# Editing a nanobody against a DUF960 protein

The target, a DUF960 domain-containing protein from Lactobacillaceae: MFQATDKRFATIAVASQLPDALIDALWLIIDHDLQGVFPLKNLLQFSIAANDQNNVQISFDSETTGDQIAIDTQAAYHTSYPETVLAYDDGHSQTILLPSDVDQD

The starting binder, a nanobody (VHH): EVQLQASGGGFVQPGGSLRLSCAASGSTFSSRAIGWFRQAPGKEREFVSAISGAEVEFSYYADSVKGRFTISRDNSKNTVYLQMNSLRAEDTATYYCAPERGRGYYGNADYWGQGTQVTVSS

Structure prediction before any mutation:
């Protein structure tokens, strides 16, 4: 899952709460830090938090292996950022979304 | 809308160096992740390197170029650079730059543009 594709999107909820640089960073992490390292299922979960320098840290938990990766950025943390961000691959397209986008069903 | 133009290719002997440029026109370049890709005749396009938006500060390299190529950006010039050192014959290809968020966000062959040719030959 999550092979590089030209069908990548973000929901309106994500786009309204995360700057483009962090949305792009999630795709870079999927492509270059996760792909080929972990078995990726169709739904990935990331955590957004402040690190010790009050910059954004993006964390991924592999449910398959139980491993966690935490990646520090230089982007300033803001409390308006969502704590949990998801990536979903339906086999046709790939979308960054929030848990609230999933709960609609 | 972001429009990207790759340039700086040329002919060089093995062991030589070149610097490619990826210049943007249009909006918010500094926040966009930019990737370099290459395609040799008869081969599929392959990933070379990528750089995050300036505030995030990530860079990535394909194993085949790691240690030889360096990606960087200059947001005052809306330009991403690929410094290619220790060039080898297998680096011969057309090099393209593109936004990392969905390489086909802009949809088609025109999205990749014409690229810039790098030829490494003795």
């Amino acid at each position: 899952m999550f092979q590089a594709t030209d069908k990548r999107f973000a929901t309106i909820a994500v786009a309204s709460q995360l700057p483009d640089a962090l949305i792009d960073a999630l795709w870079l992490i999927i492509d270059h830090d996760l792909q080929g390292v972990f078995p990726l299922k169709n739904l990935l979960q990331f955590s957004i938090a402040a690190n010790d320098q009050n910059n954004v840290q993006i964390s991924f938990d592999s449910e398959t292996t139980g491993d966690q990766i935490a990646i520090d950025t230089q982007a300033a943390y803001h409390t308006s950022y969502p704590e949990t961000v998801l990536a979903y691959d339906d086999g046709h397209s790939q979308t960054i979304l929030l848990p609230s986008d999933v709960d609609q069903d | 809308e972001v429009q990207l133009q790759a340039s700086g290719g040329g002919f060089v002997q093995p062991g030589g160096s070149l610097r490619l440029s990826c210049a943007a026109s249009g909006s918010t370049f500094s926040s966009r992740a930019i990737g370099w890709f290459r395609q040799a005749p008869g081969k599929e396009r392959e990933f070379v390197s990528a750089i995050s938006g300036a505030e995030v500060e990530f860079s990535y390299y394909a194993d085949s170029v790691k240690g030889r190529f360096t990606i960087s950006r200059d947001n005052s010039k809306n330009t991403v650079y690929l410094q290619m050192n220790s060039l080898r014959a297998e680096d011969t290809a057309t090099y393209y730059c593109a936004p990392e968020r969905g390489r086909g966000y802009y949809g088609n062959a025109d999205y990749w543009g014409q690229g810039t040719q790098v030829t490494v030959s003795s």

The site centres on a helical stretch of the target, where acidic D24, D31 and D33 lie among hydrophobic L28 and I29 and the ring of H32. Target residues I71 to A75 form an adjoining strand and loop. Numbering is sequential along each chain and follows no antibody scheme.

At the start, the binder's CDR1 loop meets target D24 and L28, while CDR2 spans the helix and the adjoining segment. Framework residues F47 and Y60 lie against target H32, and E100 of CDR3 rests on target L28. All structures and outcomes here are computed predictions, with no experiment behind them.

## R101F

What happens when R101 in CDR3 becomes phenylalanine?

Predicted affinity rises, and R101F becomes the incumbent. The arginine only grazes target W27, whereas the phenylalanine settles against both W27 and D24. An aromatic ring plausibly suits the flat tryptophan surface in this arrangement.

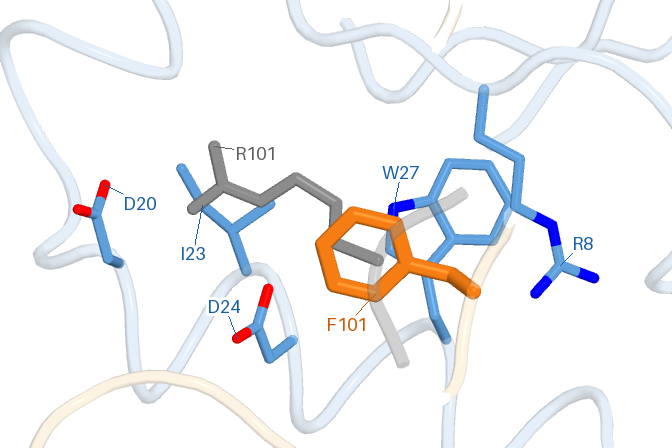
R101F near target D24 and W27, with the old side chain gray, the new one orange and target residues blue. Only one of the repeated predictions is pictured each time, with dashes for its possible hydrogen bonds; the text counts only contacts that most of the models share.

## A33T/Y106R

How does the incumbent respond to A33T in CDR1 with Y106R in CDR3?

The modelled interface deteriorates sharply. Binder A33 lies against target D24 and L28 and hydrogen-bonds to D24 through its backbone, while Y106 has no lasting contact. The variant cannot be placed reliably, and this trial alone cannot say which edit is responsible.

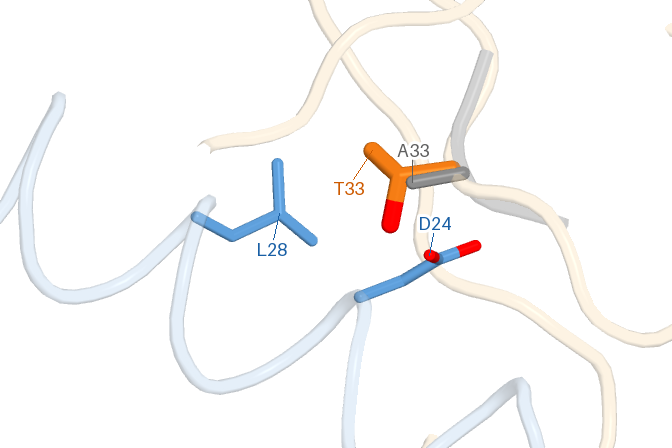
A33T near target D24 and L28, with the variant laid onto the earlier pose.

## R32H/S52F/G104W

What comes of placing a ring in each CDR with R32H/S52F/G104W?

The result is a far poorer predicted binder, with no dependable binding geometry. In the incumbent, R32 touches target D20 and forms a salt bridge with D24, which a shorter, mostly neutral histidine is unlikely to reproduce. S52 and G104 only skim target L28 and F9, respectively, and large rings there may add crowding.

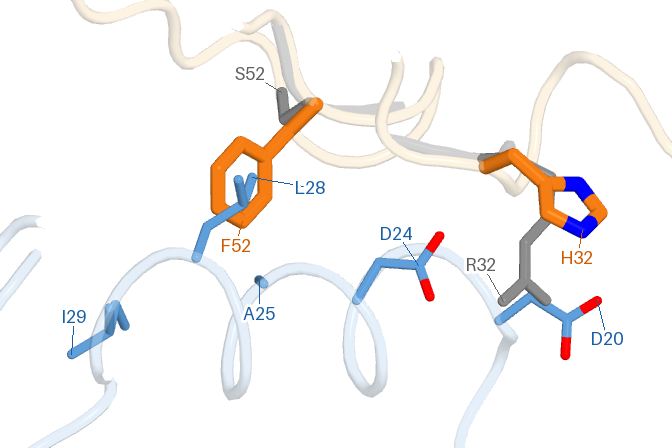
S52F and R32H near target D20, D24 and L28, with the variant laid onto the earlier pose.

## F58H

What does F58H do in CDR2?

Predicted affinity falls steeply. Binder F58 sits on a largely hydrophobic patch made by target I29, I71 and T73. With histidine the binder's placement becomes uncertain, perhaps because a polar ring finds few hydrogen-bond partners there.

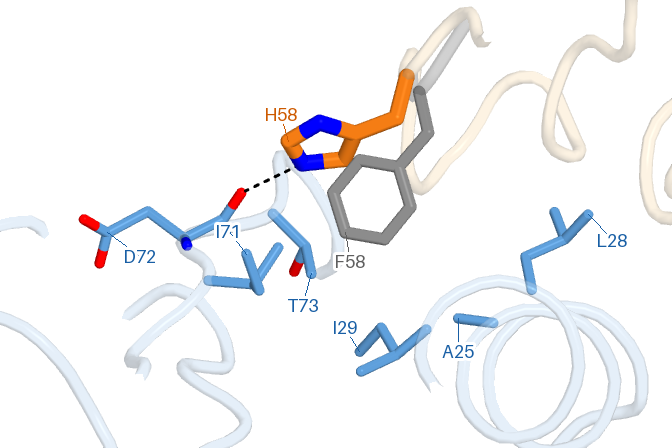
F58H beside target I29, I71 and T73.

## A33P/F58V

How does the pair A33P/F58V fare?

It is far inferior by the score, and no trustworthy complex emerges. Proline removes the backbone NH at a position whose backbone bonds to target D24, and valine may be too short to reach the target I29 and I71 patch that F58 covers. Either edit could account for the loss.

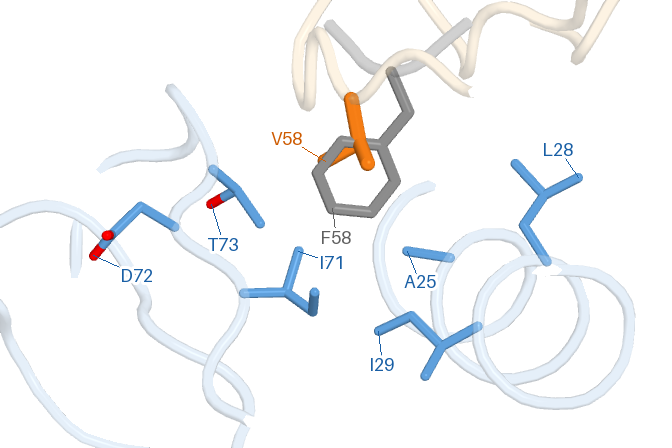
F58V beside target I29, I71 and T73.

## Y106R

What is the effect of Y106R alone?

Predicted affinity falls. The tyrosine has no consistent partner, while the arginine comes to lie against target D6. A positive side chain beside an acidic one looks favorable, so the contacts do not explain the result.

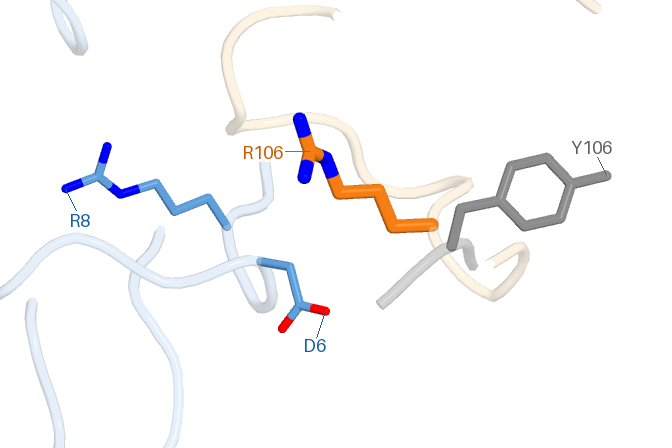
Y106R near target D6 and R8, with the old binder laid onto the new pose.

## A33H/E100Y/G104R

Where does A33H/E100Y/G104R leave the design?

It becomes a much poorer predicted binder, whose position on the target is unresolved. Beforehand, E100 touches target L28 and hydrogen-bonds to H32, and G104 brushes target F9. Histidine may be too large for the place A33 occupies against target D24 and L28, but the three effects cannot be separated.

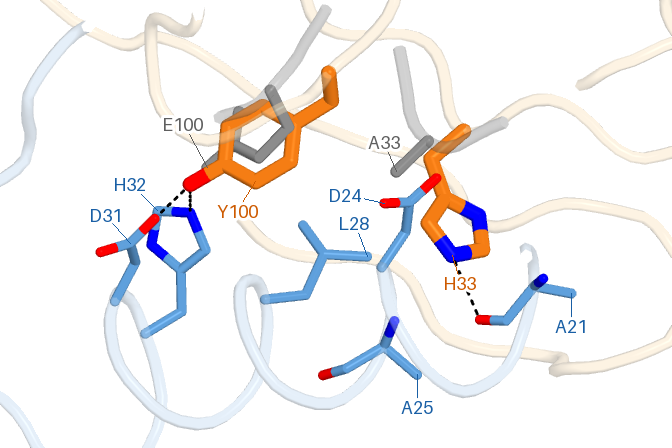
E100Y and A33H among target D24, L28, D31 and H32.

## A33T

What does A33T do by itself?

The modelled interface deteriorates severely, and the binder can no longer be positioned with confidence. This edit is therefore enough to produce a loss like that of A33T/Y106R. Threonine branches close to the backbone, which may disturb the close fit of alanine against target D24 and L28.

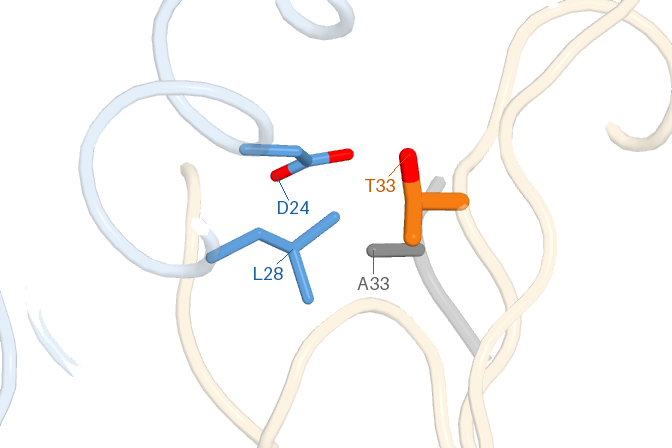
A33T beside target D24 and L28.

## S52N/E100S/G104K

How does the polar set S52N/E100S/G104K compare with the incumbent?

It is far inferior by the score and yields no reliable arrangement. Serine removes the negative charge that E100 holds near target D31, but probably also gives up its reach to target L28 and H32. The other two edits enlarge residues that hardly meet the target, and their share is unknown.

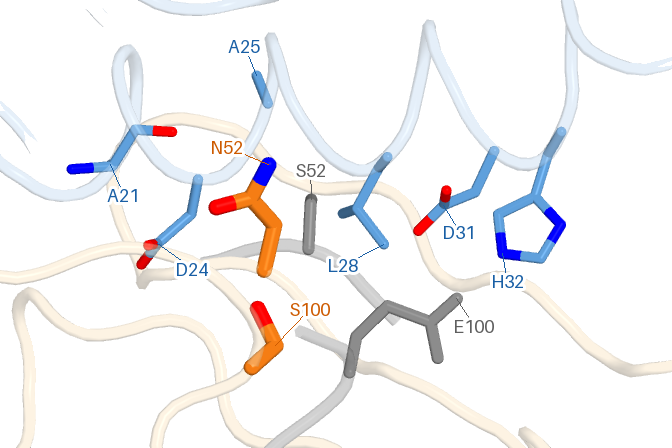
E100S and S52N near target L28, D31 and H32.

## G102R

What follows when G102 in CDR3 becomes arginine?

The variant is a poorer predicted binder. Glycine has faint contact with target D6 and R8, and arginine finds no steady partner, although binder F101 gains contact with target L28. The loop may depend on glycine's backbone freedom here.

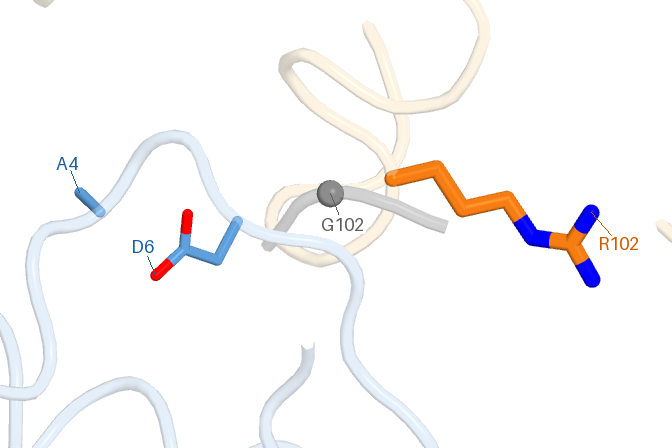
G102R near target A4 and D6.

## G102P/G104R

And if two CDR3 glycines change together, as G102P/G104R?

Predicted affinity falls. P102 only grazes target R8 and D24, while R104 rests on target F9 and F101 gains target L28. The added contacts do not explain a decline, though a cost of losing glycine at 102 would fit both substitutions there.

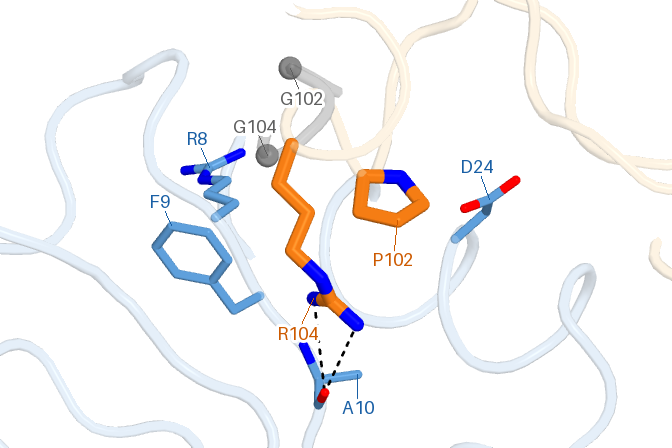
G102P/G104R near target R8, F9 and D24, with the old binder laid onto the new pose.

## E55S/F58L

What does E55S/F58L do to the CDR2 side of the interface?

The modelled interface improves, and both edits join R101F in the incumbent. S55 keeps the backbone hydrogen bond to target A75. L58 holds target I71 but lacks phenylalanine's contacts with I29 and T73, and elsewhere binder Y105 gains target F9. Leucine preserves hydrophobic character with more reach than valine, while serine removes a negative charge facing an acidic target. Either could help, and neither is tested alone.

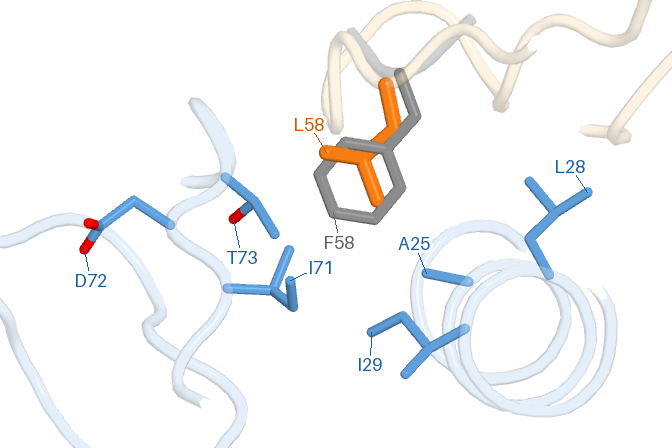
F58L beside target I29, I71 and T73.

## R32Y/G104R

How does this incumbent take R32Y/G104R?

Predicted affinity falls. The salt bridge from R32 to target D24 gives way to a glancing tyrosine contact. G104, which now shares a backbone hydrogen bond with target D6, becomes an arginine that merely skims target R8, and Y105 leaves target F9. Losses in both loops plausibly contribute.

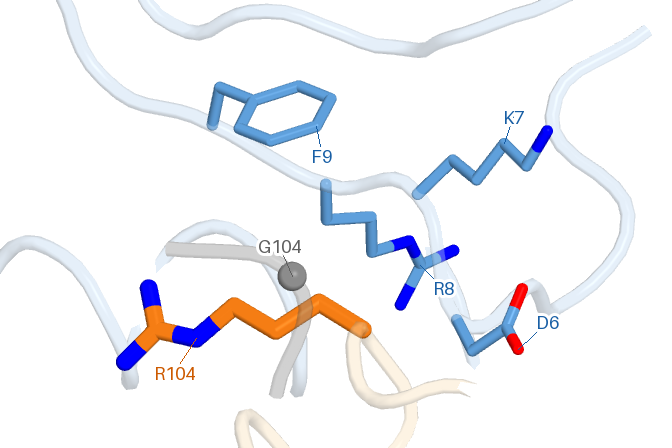
G104R near target D6, R8 and F9.

## S55G/G104Y

What results from S55G/G104Y?

The design is about level by the score, so the incumbent stays. G55 retains the bond to target A75, as a backbone interaction needs no particular side chain. Y104 loses the bond to target D6 and lightly touches R8 and A10, with no evident net cost for the pair.

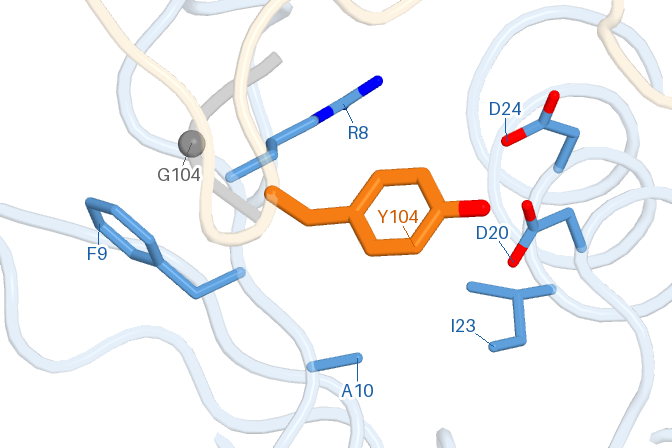
G104Y near target R8, F9 and A10, with the old binder laid onto the new pose.

## N108V

What about N108V, further along CDR3?

Predicted affinity is essentially unchanged, and the edit is not kept. Asparagine has no stable contact and valine scarcely reaches target D6, which suggests a position at the margin of the interface.

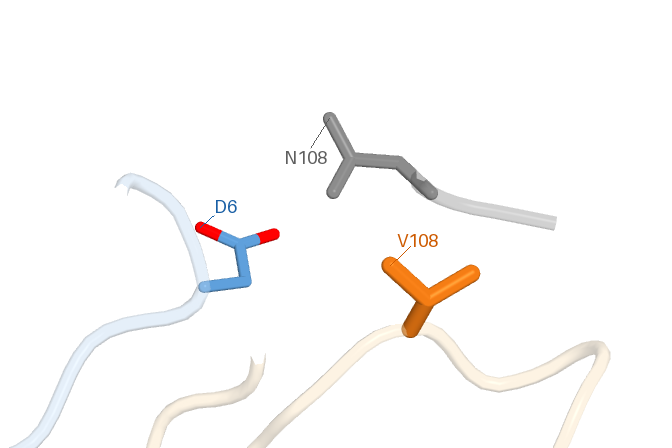
N108V near target D6, with the old binder laid onto the new pose.

## A33T/E100Y/F101R

What happens with A33T/E100Y/F101R, which returns arginine to position 101?

The variant is inferior by the score. T33 keeps alanine's contacts here and adds a hydrogen bond to target D24. Y100 stays on target L28 and hydrogen-bonds to D31 and H32, removing the meeting of like charges. Against these gains, R101 gives up target W27 and Y105 loses target F9. Earlier results cast suspicion on A33T, though its contacts here show no defect.

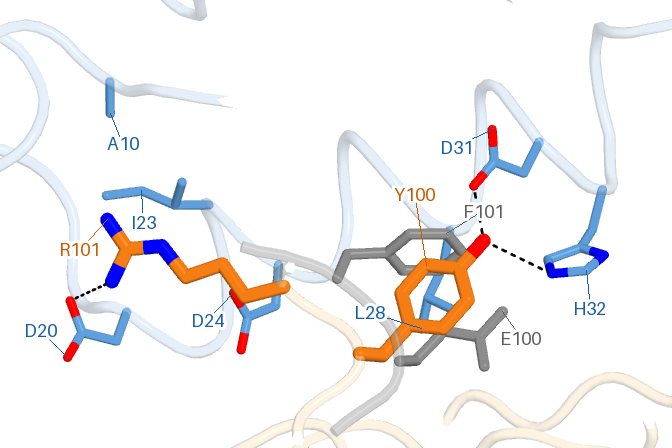
E100Y and F101R near target D24, L28, D31 and H32.

## E100Y/F101R/Y106R

How do E100Y and F101R behave alongside Y106R?

Predicted affinity rises, and all three edits enter the incumbent. Y100 again replaces a repulsive charge near target D31 with hydrogen bonds to D31 and H32. R106, unlike the tyrosine, lies against target D6 with a backbone hydrogen bond. Binder R103 gains a hydrogen bond to target H32 and L58 reaches target I29, while the contacts with target W27 and F9 are lost.

Y106R alone lowers predicted affinity in an earlier incumbent, so the benefit seems to depend on context, perhaps through a rearrangement of CDR3.

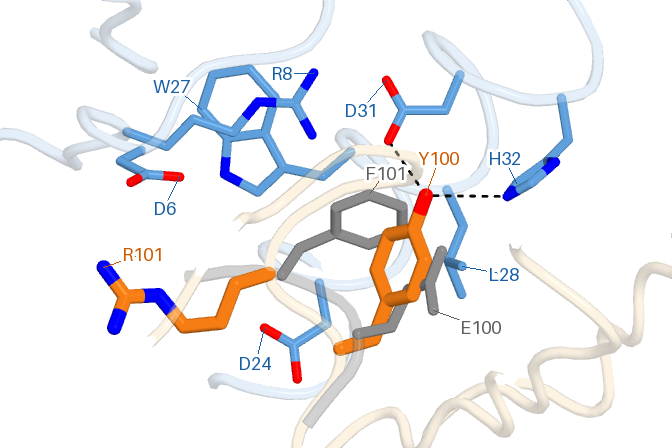
E100Y and F101R among target R8, W27, L28, D31 and H32.

## S31G/A33T

What does S31G/A33T do in CDR1?

The modelled interface deteriorates greatly. G31 loses the backbone hydrogen bond that S31 makes with target A21. T33 still touches target D24 and L28 and bonds to D24, but no longer through its backbone. Binder R32 loses target D20 and its salt bridge to D24, and R106 loses its bond to target D6. Two small edits appear to unseat their neighbours as well.

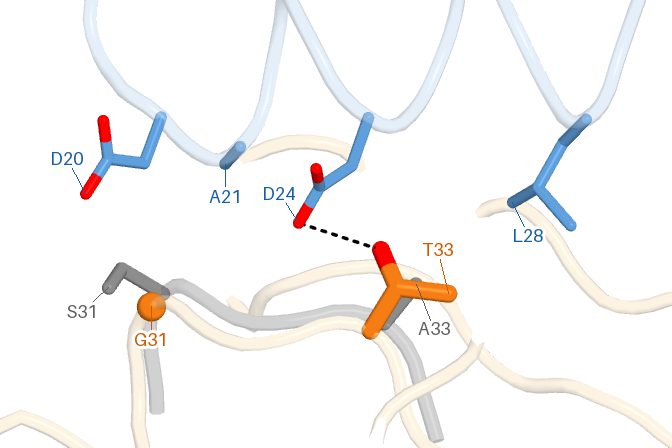
A33T and S31G near target D20, A21, D24 and L28.

## R32L/R103Y/R106W

What if three arginines are exchanged through R32L/R103Y/R106W?

This gives a poorer predicted binder. L32 cannot form the salt bridge to target D24, Y103 moves from target H32 to D6, and W106 has no persistent contact. Binder R101 picks up a salt bridge to target D24, but S31, A33 and Y105 lose contacts with target A21, L28 and D6, respectively. Shedding so much positive charge probably suits this acidic surface poorly.

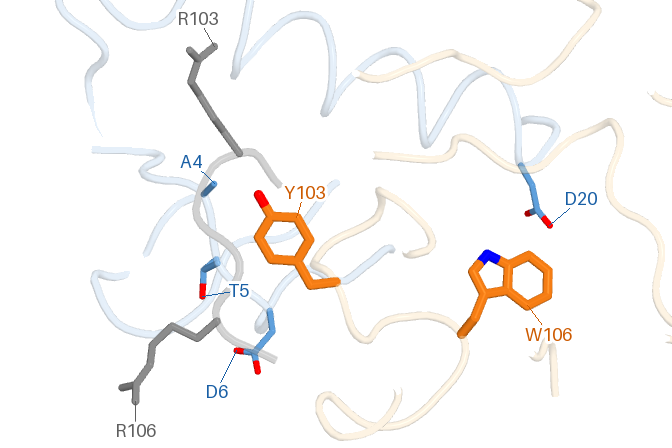
R103Y and R106W near target T5 and D6, with the old binder laid onto the new pose.

## E55S/F58L/E100Y/Y106R

Which design comes out best overall?

It carries E55S/F58L/E100Y/Y106R, with position 101 back at its original arginine. It is a far better predicted binder than the start, and its interface is modelled with confidence.

Its sequence: EVQLQASGGGFVQPGGSLRLSCAASGSTFSSRAIGWFRQAPGKEREFVSAISGASVELSYYADSVKGRFTISRDNSKNTVYLQMNSLRAEDTATYYCAPYRGRGYRGNADYWGQGTQVTVSS

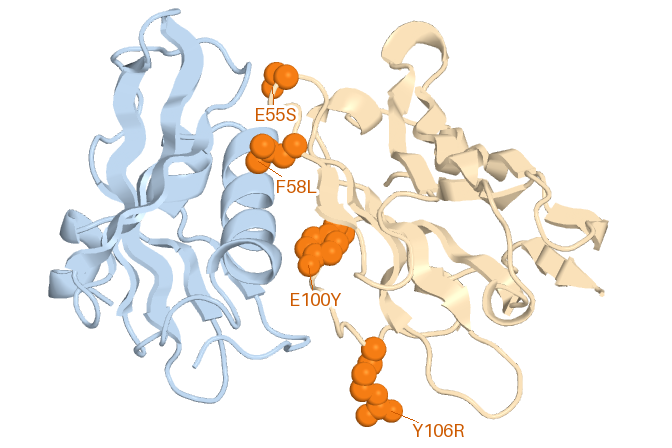
The whole final complex, with the target pale blue, the binder pale orange and side chains that differ from the start as orange spheres.

What does this target want from a binder?

In CDR1, the predictions favor arginine at 32 to pair with target D24, a small alanine at 33 against target D24 and L28, and a backbone bond from S31 to target A21. In CDR2, they favor a sizeable hydrophobic residue such as leucine at 58, over target I29 and I71. Positions 55 and 56 bond through their backbones to target A75 and Q74, and a small, neutral side chain serves at 55. Framework F47 and Y60 lie against target H32, with Y60 also bonding to target D33, though no trial tests them.

In CDR3, the favored combination has tyrosine at 100 bonding to target D31 and H32, with arginines at 103 and 106 meeting target H32 and D6. Context matters in this loop: phenylalanine at 101 helps as a single edit yet is absent from the best design, and arginine at 106 does the reverse.

The predictions argue against replacing A33 or G102 and against histidine at 58. Less directly, since these edits only come with others, they also disfavor valine at 58 and removing the arginines that face the target's acidic residues.